# Designing a nanobody against MJ0123

MJ0123 is an uncharacterized protein from the archaeon *Methanocaldococcus jannaschii*.

Target sequence: MKINENKKDIKDIVNEILISLNINESINIEIKPMKQKIASFSFKTKTLRLNKYVVENFDEELLHYIILHELIHFKIKSINHGIKFENELRNYFSKNECDEIELKIIQKLI

Starting nanobody: EVQLVESGGGLVQPGGSLTLSCAASGSISEFRYLAWYRQAPGKKRELVAEILNGGRANYMDSVKGRFTISRDNAKNSVYLQMNSLRAEDTAVYYCAAVRSVFPASSRVHWGQGTLVTVSS

Predicted complex (target, then binder):
């Protein structure tokens, strides 16, 4: 029998990040199987889409990073990873911290 | 479509050295992550060394100080310098690459492998 971990609900993580980013708009959350992506955000439908495997198998640190990444795009209303995106991300993580977290994500996908 | 081809494997005595190469058919400058994995007979594939596009590299404990990963964007190649080889390093070595975690595909690209045998 596997021990259940006391893990935050995905909606709670999303809400915490929305508050931290000062996003007052509501969004839709979909969790579904995804072949090629760990997450995406649709501006047209205001939908944060999360990979079911990722939600079920990644720890809260990695989930927080993934959701933050997508919601920054929503905040700045841009898919670009330019200076505006970088400035928002640096409020939360240094470049070295991003490298470390992304390595963990990649290692779980391999 | 990128293809990865490993080379440089062979038979070497304990304490010897080898340099493995992984040549990419396209530009490796677009890859966030490059790595060497290895698989010995009857064992699971394991990470040996990895490198990000910014130069940060990590190594499994048993190879630290003996192996060095590097990338050469101009030659579209990633290398593994292996020194002080031991019998336990015997394995098929695989090159792996990932373009991006976001927002593009997180597909893992694998080479076909090159055999390294460390034996007296």
């Amino acid at each position: 029998m596997k021990i259940n971990e006391n893990k935050k609900d995905i909606k709670d993580i999303v809400n915490e990040i929305l508050i931290s980013l000062n996003i007052n708009e509501s969004i839709n959350i979909e969790i579904k199987p995804m072949k090629q992506k760990i997450a995406s955000f649709s501006f047209k439908t205001k939908t944060l889409r999360l990979n079911k495997y990722v939600v079920e198998n990644f720890d809260e640190e990695l989930l927080h990073y993934i959701i933050l990444h997508e919601l920054i795009h929503f905040k700045i209303k841009s898919i670009n990873h330019g200076i505006k995106f970088e400035n928002e991300l640096r409020n939360y993580f240094s470049k070295n911290e991003c490298d470390e977290i992304e390595l963990k994500i990649i290692q779980k996908l391999i | 479509e990128v293809q990865l081809v490993e080379s440089g494997g062979g038979l070497v005595q304990p304490g010897g050295s080898l340099t493995l190469s992984c040549a990419a058919s396209g530009s490796i400058s677009e890859f966030r992550y490059l790595a060497w994995y290895r698989q010995a007979p009857g064992k699971k594939r394991e990470l040996v060394a990895e490198i990000l596009n910014g130069g940060r590299a990590n190594y499994m404990d048993s190879v630290k100080g003996r192996f060095t990963i590097s990338r050469d964007n101009a030659k579209n190649s990633v290398y593994l310098q292996m020194n002080s080889l031991r019998a336990e390093d015997t394995a098929v070595y695989y090159c792996a690459a990932v373009r991006s975690v976001f927002p593009a595909s997180s597909r893992v690209h694998w080479g076909q492998g090159t055999l390294v045998t460390v034996s007296s």

The site is mostly helical. One target helix presents acidic Asp99, Glu100 and Glu102, followed by nonpolar Leu103, Ile105, Ile106, Leu109 and Ile110. Nearby lie helical Tyr65, Ile66 and His69, and a loop containing Gln36, Lys37 and Ile38. The nanobody meets this surface with its three binding loops (CDRs) and part of its framework. Numbering is sequential along each chain, rather than following an antibody scheme.

All structures and outcomes here are computed predictions, untested by experiment.

## Valine 101 to isoleucine, serine 106 to leucine

Under these CDR3 mutations, predicted affinity holds about steady. Binder Ile101 keeps valine's contacts with target Ile105 and Ile106 and adds Glu102. Binder Leu106 gains target Leu109 but retains only the backbone pairing from serine's hydrogen bonds to Gln36. The starting nanobody remains the running best.

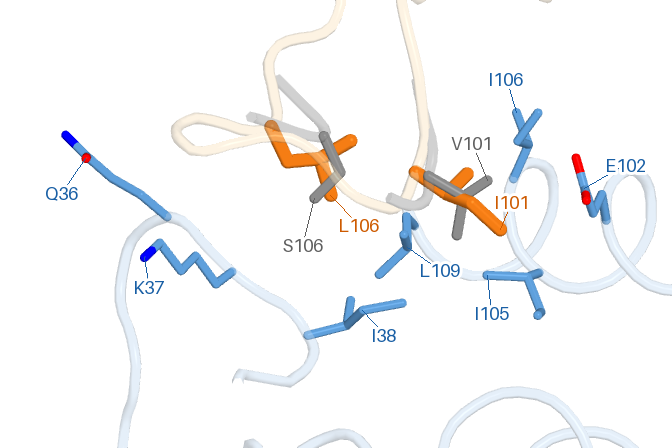
Valine 101 to isoleucine and serine 106 to leucine, with old side chains gray, new ones orange, and target residues including Gln36 and Ile106 blue. Each close-up shows one of several predicted models, with close polar atoms joined by dashes; the text follows the consensus of the predictions, so the two can differ.

## Valine 101 to isoleucine

This mutation alone, placed in the running best, shifts predicted binding slightly for the better and is kept. Isoleucine again reaches target Glu102 while touching Ile105 and Ile106, so its extra carbon probably fills space against the helix.

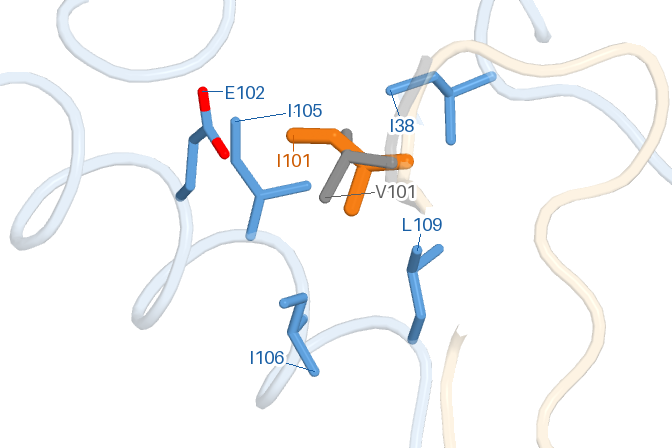
Valine 101 to isoleucine beside target Glu102, Ile105 and Ile106.

## Arginine 32 to tyrosine, leucine 34 to methionine

When these CDR1 mutations are applied, binding is expected to strengthen, and both carry forward. Binder Arg32 forms salt bridges with target Asp99 and Glu102; tyrosine instead hydrogen-bonds to Asp99 and lies against Glu102 and Ile106. A hydroxyl-bearing ring plausibly suits this boundary between acidic and nonpolar surface. Binder residue 34 makes no lasting target contact in either form, but could contribute indirectly.

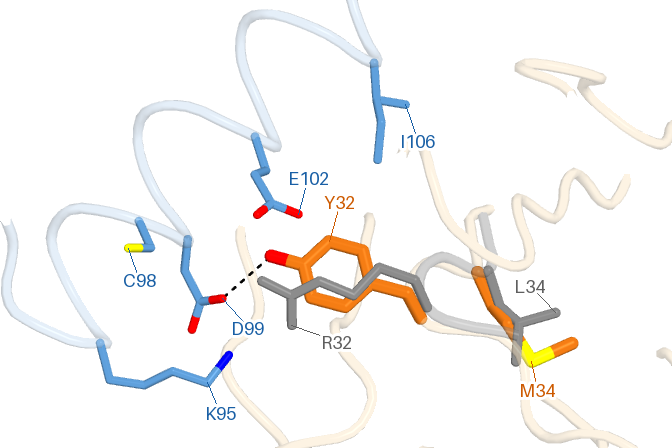
Arginine 32 to tyrosine and leucine 34 to methionine, with target Asp99, Glu102 and Ile106.

## Leucine 52 to tyrosine, phenylalanine 102 to tyrosine, proline 103 to leucine

In silico, this design's affinity declines sharply relative to the running best. Beforehand, CDR2 Leu52 covers target Asp99 and Leu103, CDR3 Phe102 nestles among target Ile38, Tyr65, Ile66 and His69, and CDR3 Pro103 meets target His81. The mutant cannot be placed reliably, so its contacts offer no explanation. It is dropped.

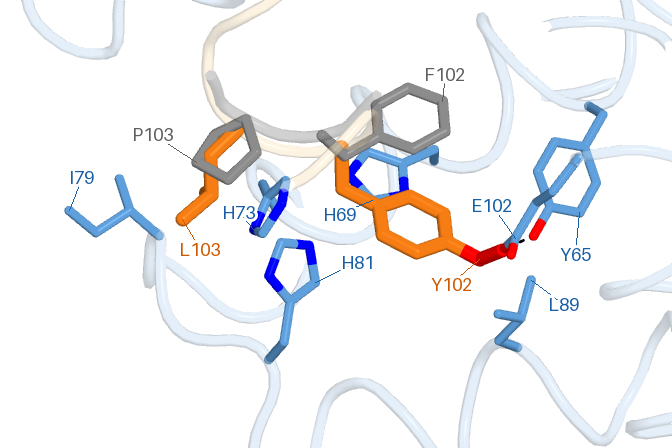
Phenylalanine 102 to tyrosine and proline 103 to leucine, with target Tyr65, His69 and His81.

## Proline 103 to serine, serine 106 to tyrosine, valine 108 to isoleucine

Carrying these CDR3 mutations, the modelled complex appears slightly more stable, and the design becomes the running best. Binder Tyr106 preserves the backbone bond to target Gln36 and spreads across Gln36, Lys37 and Leu109. Binder Ser103 leaves target His81, while binder Ile108 keeps target Ile110 but loses Leu109. Binder Ala104 also gains a backbone hydrogen bond to target Lys37. No single mutation can be credited.

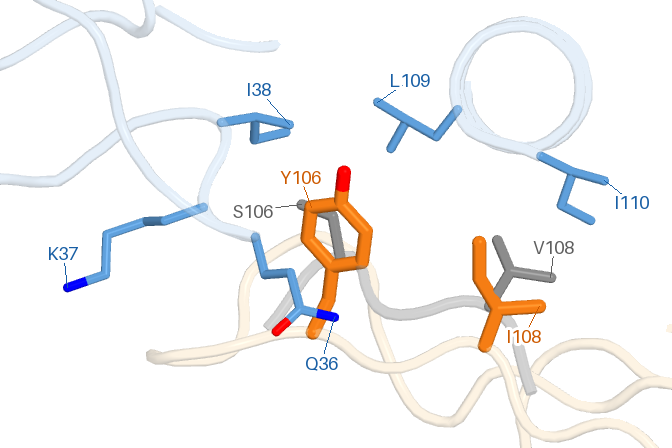
Serine 106 to tyrosine and valine 108 to isoleucine near target Gln36, Lys37, Leu109 and Ile110.

## Arginine 56 to isoleucine

The sequence containing this CDR2 mutation is predicted to bind about as tightly as before, and is not adopted. Arginine's salt bridge to target Glu100 and hydrogen bond to the Asn96 backbone give way to packing against Asp99. Those polar links may be worth little, or new contacts may offset their loss.

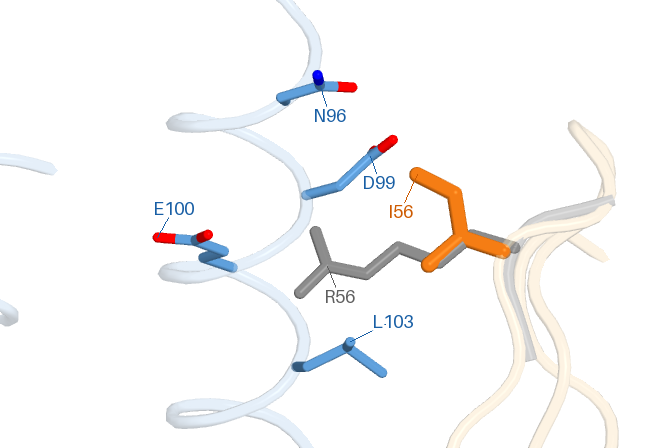
Arginine 56 to isoleucine beside target Asn96, Asp99 and Glu100.

## Glutamate 50 to tryptophan, leucine 52 to asparagine, arginine 56 to valine

Under these CDR2 mutations, computed affinity goes down steeply. Binder Trp50 trades a hydrogen bond with target Gln107 for packing against Asp99 and Leu103. Binder Asn52 hydrogen-bonds to target Asp99 but gives up Leu103, and binder Val56 makes no stable contact. CDR1 also loses packing against the helix, suggesting a wider disturbance. The running best stands.

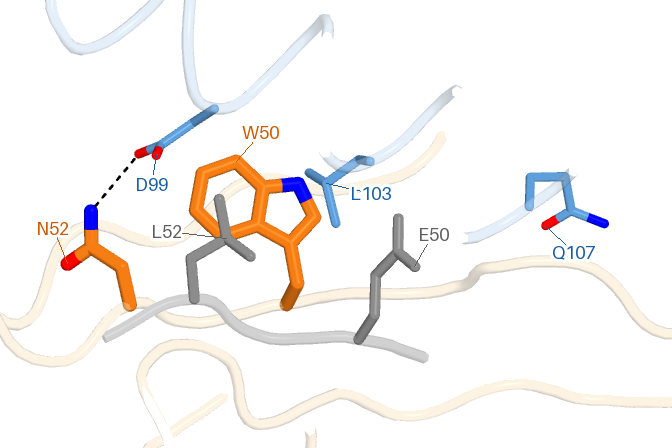
Glutamate 50 to tryptophan and leucine 52 to asparagine, with target Asp99, Leu103 and Gln107.

## Alanine 104 to phenylalanine, tyrosine 106 to glutamine

These CDR3 mutations, placed in the running best, shift predicted binding slightly for the worse and are discarded. Binder Phe104 loses alanine's backbone bond to target Lys37 and only grazes the loop. Binder Gln106 gains a hydrogen bond to the target's Ile38 backbone but leaves Leu109. The new bond may not repay these losses.

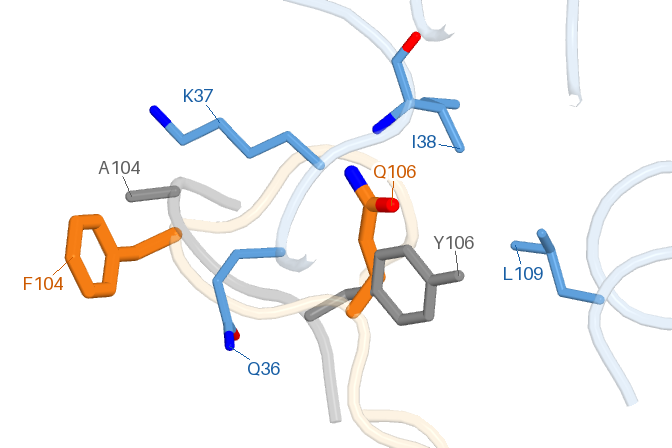
Alanine 104 to phenylalanine and tyrosine 106 to glutamine near target Lys37, Ile38 and Leu109.

## Glycine 54 to serine, serine 105 to asparagine, arginine 107 to glutamate

When these mutations are applied, binding is expected to weaken, and none is kept. CDR2 Ser54 newly brushes target Asp99, CDR3 residue 105 stays marginal near target Gln36, and CDR3 residue 107 remains off the interface. Binder Ala104 loses its bond to target Lys37, but the contacts otherwise explain little.

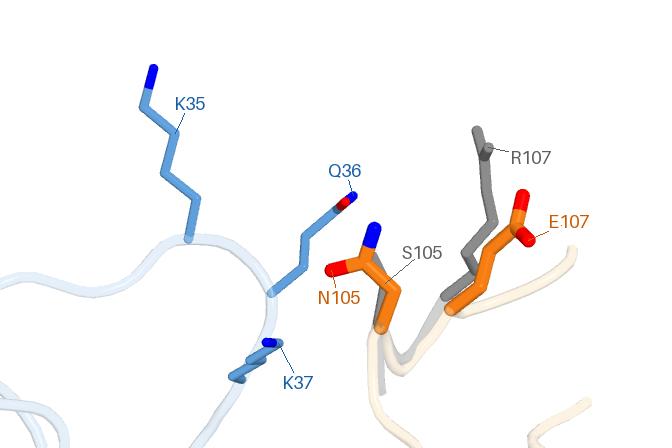
Serine 105 to asparagine and arginine 107 to glutamate, with target Lys35, Gln36 and Lys37.

## Glutamate 50 to tyrosine

In silico, this design's affinity falls below that of the running best, which stays. The CDR2 tyrosine rests on target Leu103, abandoning glutamate's hydrogen bond to Gln107. Binder Tyr33 and Tyr37 both lose target Ile110, so the bulky ring may alter how the helix sits.

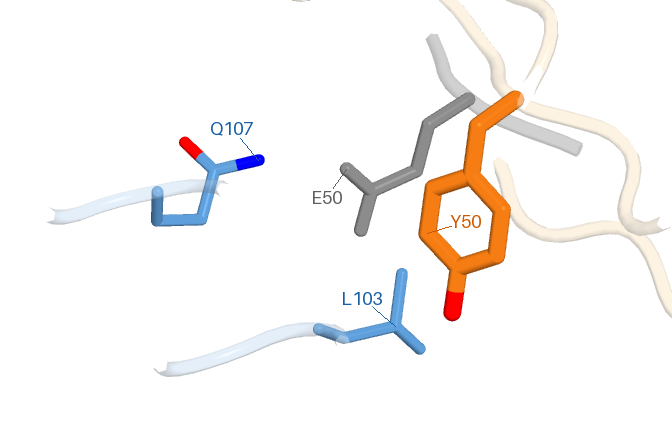
Glutamate 50 to tyrosine beside target Leu103 and Gln107.

## Tyrosine 32 to arginine, phenylalanine 102 to leucine

Carrying these mutations, the modelled complex appears less stable, and the design is set aside. Binder Arg32 recovers its salt bridges but forfeits packing against target Ile106. Binder Leu102 reaches all of phenylalanine's partners, though perhaps filling the space less well. Either mutation could be responsible.

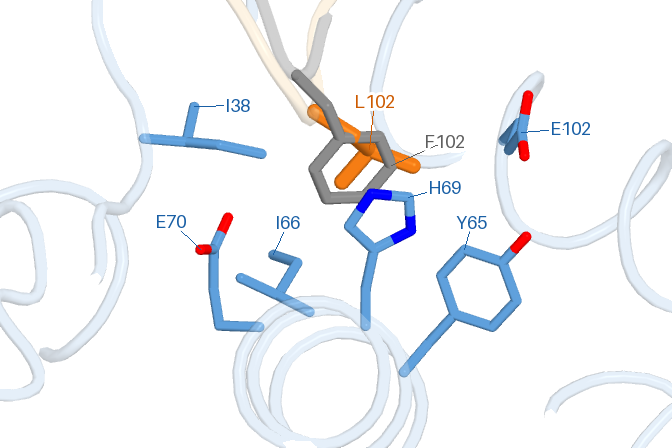
Phenylalanine 102 to leucine among target Ile38, Tyr65, Ile66 and His69.

## Tyrosine 32 to asparagine, glutamate 50 to glutamine, phenylalanine 102 to asparagine

The sequence containing these mutations is predicted to bind far more loosely and is dropped. Binder Gln50 still hydrogen-bonds to target Gln107. Binder Asn32 bonds to target Glu102 but leaves Ile106, and binder Asn102 bonds to target Tyr65 and His69 but leaves Ile38 and Ile66. Hydrogen bonds, which compete with water, seem a poor substitute for aromatic packing here.

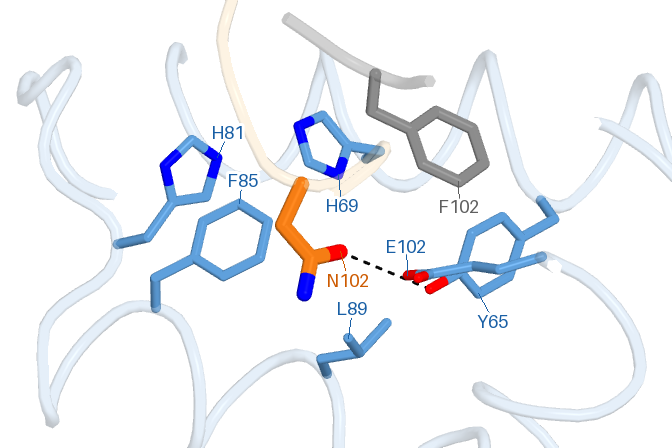
Phenylalanine 102 to asparagine near target Tyr65, His69 and His81, with the old binder overlaid on the new pose.

## Isoleucine 101 to aspartate

Under this CDR3 mutation, predicted affinity drops greatly, so isoleucine stays. It lies against target Ile38, Ile105, Ile106 and Leu109, whereas aspartate merely skims His81 in a shifted pose. Burying a charge in that nonpolar patch is probably too costly.

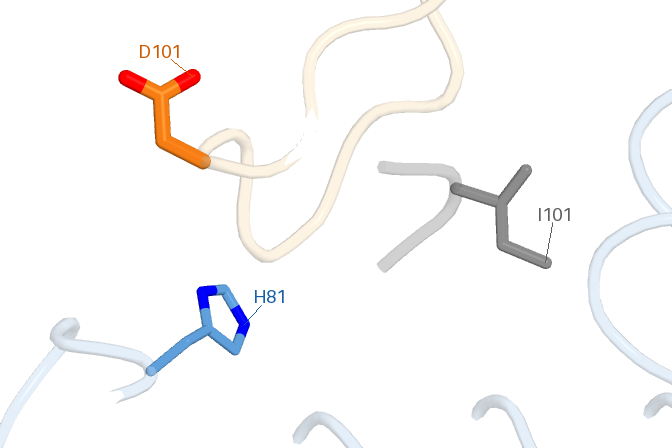
Isoleucine 101 to aspartate near target His81, with the old binder overlaid on the new pose.

## Glutamate 50 to leucine

This CDR2 mutation, placed in the running best, shifts predicted binding very unfavorably and is rejected. Leucine's side chain cannot replace glutamate's hydrogen bond to target Gln107, but without a dependable pose the cause remains uncertain.

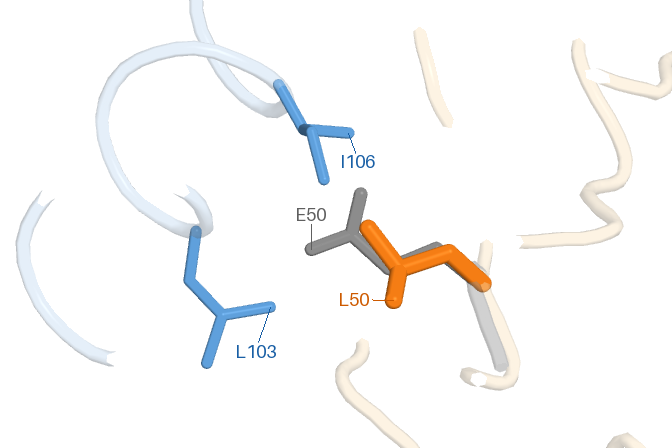
Glutamate 50 to leucine near target Leu103 and Ile106, with the old binder overlaid on the new pose.

## Tyrosine 106 to leucine

When this CDR3 mutation is applied, binding is expected to strengthen, and it is kept. Leucine retains the backbone bond to target Gln36 but sheds tyrosine's packing. Meanwhile binder Ser105 gains a hydrogen bond to target Gln36, and binder Ile101 exchanges target Leu109 for Glu102. Both new contacts also occur in designs that do not improve, so they leave the gain largely unexplained. Leucine brings no evident benefit over serine in the first design, suggesting that context matters.

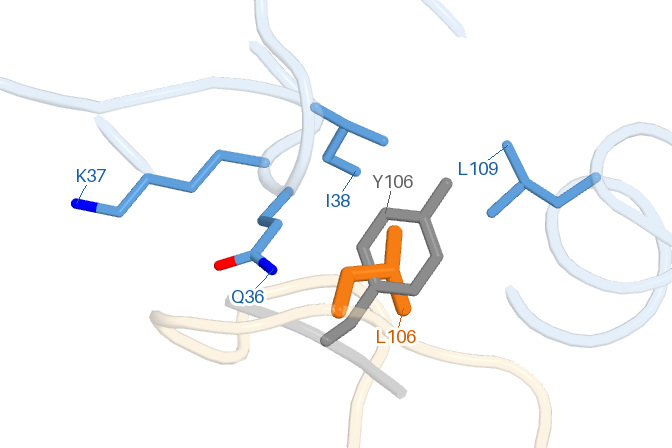
Tyrosine 106 to leucine beside target Gln36, Lys37 and Leu109.

## What the target wants

This last design is the best overall, with predicted binding far better than at the start. Its new residues are Tyr32, Met34, Ile101, Ser103, Leu106 and Ile108.

Final nanobody: EVQLVESGGGLVQPGGSLTLSCAASGSISEFYYMAWYRQAPGKKRELVAEILNGGRANYMDSVKGRFTISRDNAKNSVYLQMNSLRAEDTAVYYCAAVRSIFSASLRIHWGQGTLVTVSS

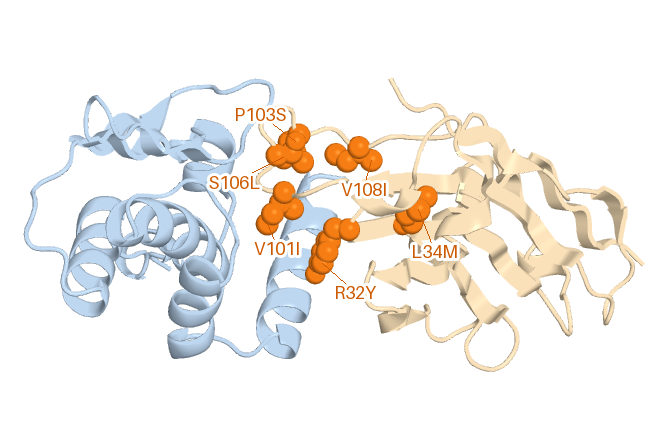
The final complex, with target pale blue, binder pale orange, and side chains changed from the start as orange spheres.

The predictions favor a nonpolar core. Binder position 101 suits isoleucine against target Ile105 and Ile106, and every design replacing binder Phe102 fares worse, although always alongside other mutations. Binder Tyr33 and Leu52 cover target Leu103, while binder Tyr37, Ile108 and Trp110 gather around target Ile110.

Around this core, the predictions favor binder Tyr32, introduced with Met34, and Leu106 in this CDR3 context, its backbone paired with target Gln36. They also favor retaining binder Glu50, even though its bond to target Gln107 is not among the final contacts. Binder position 56 tolerates isoleucine. The mutations to avoid are aspartate at 101, leucine or aromatic rings at 50, and small polar residues replacing the rings at 32 and 102 together.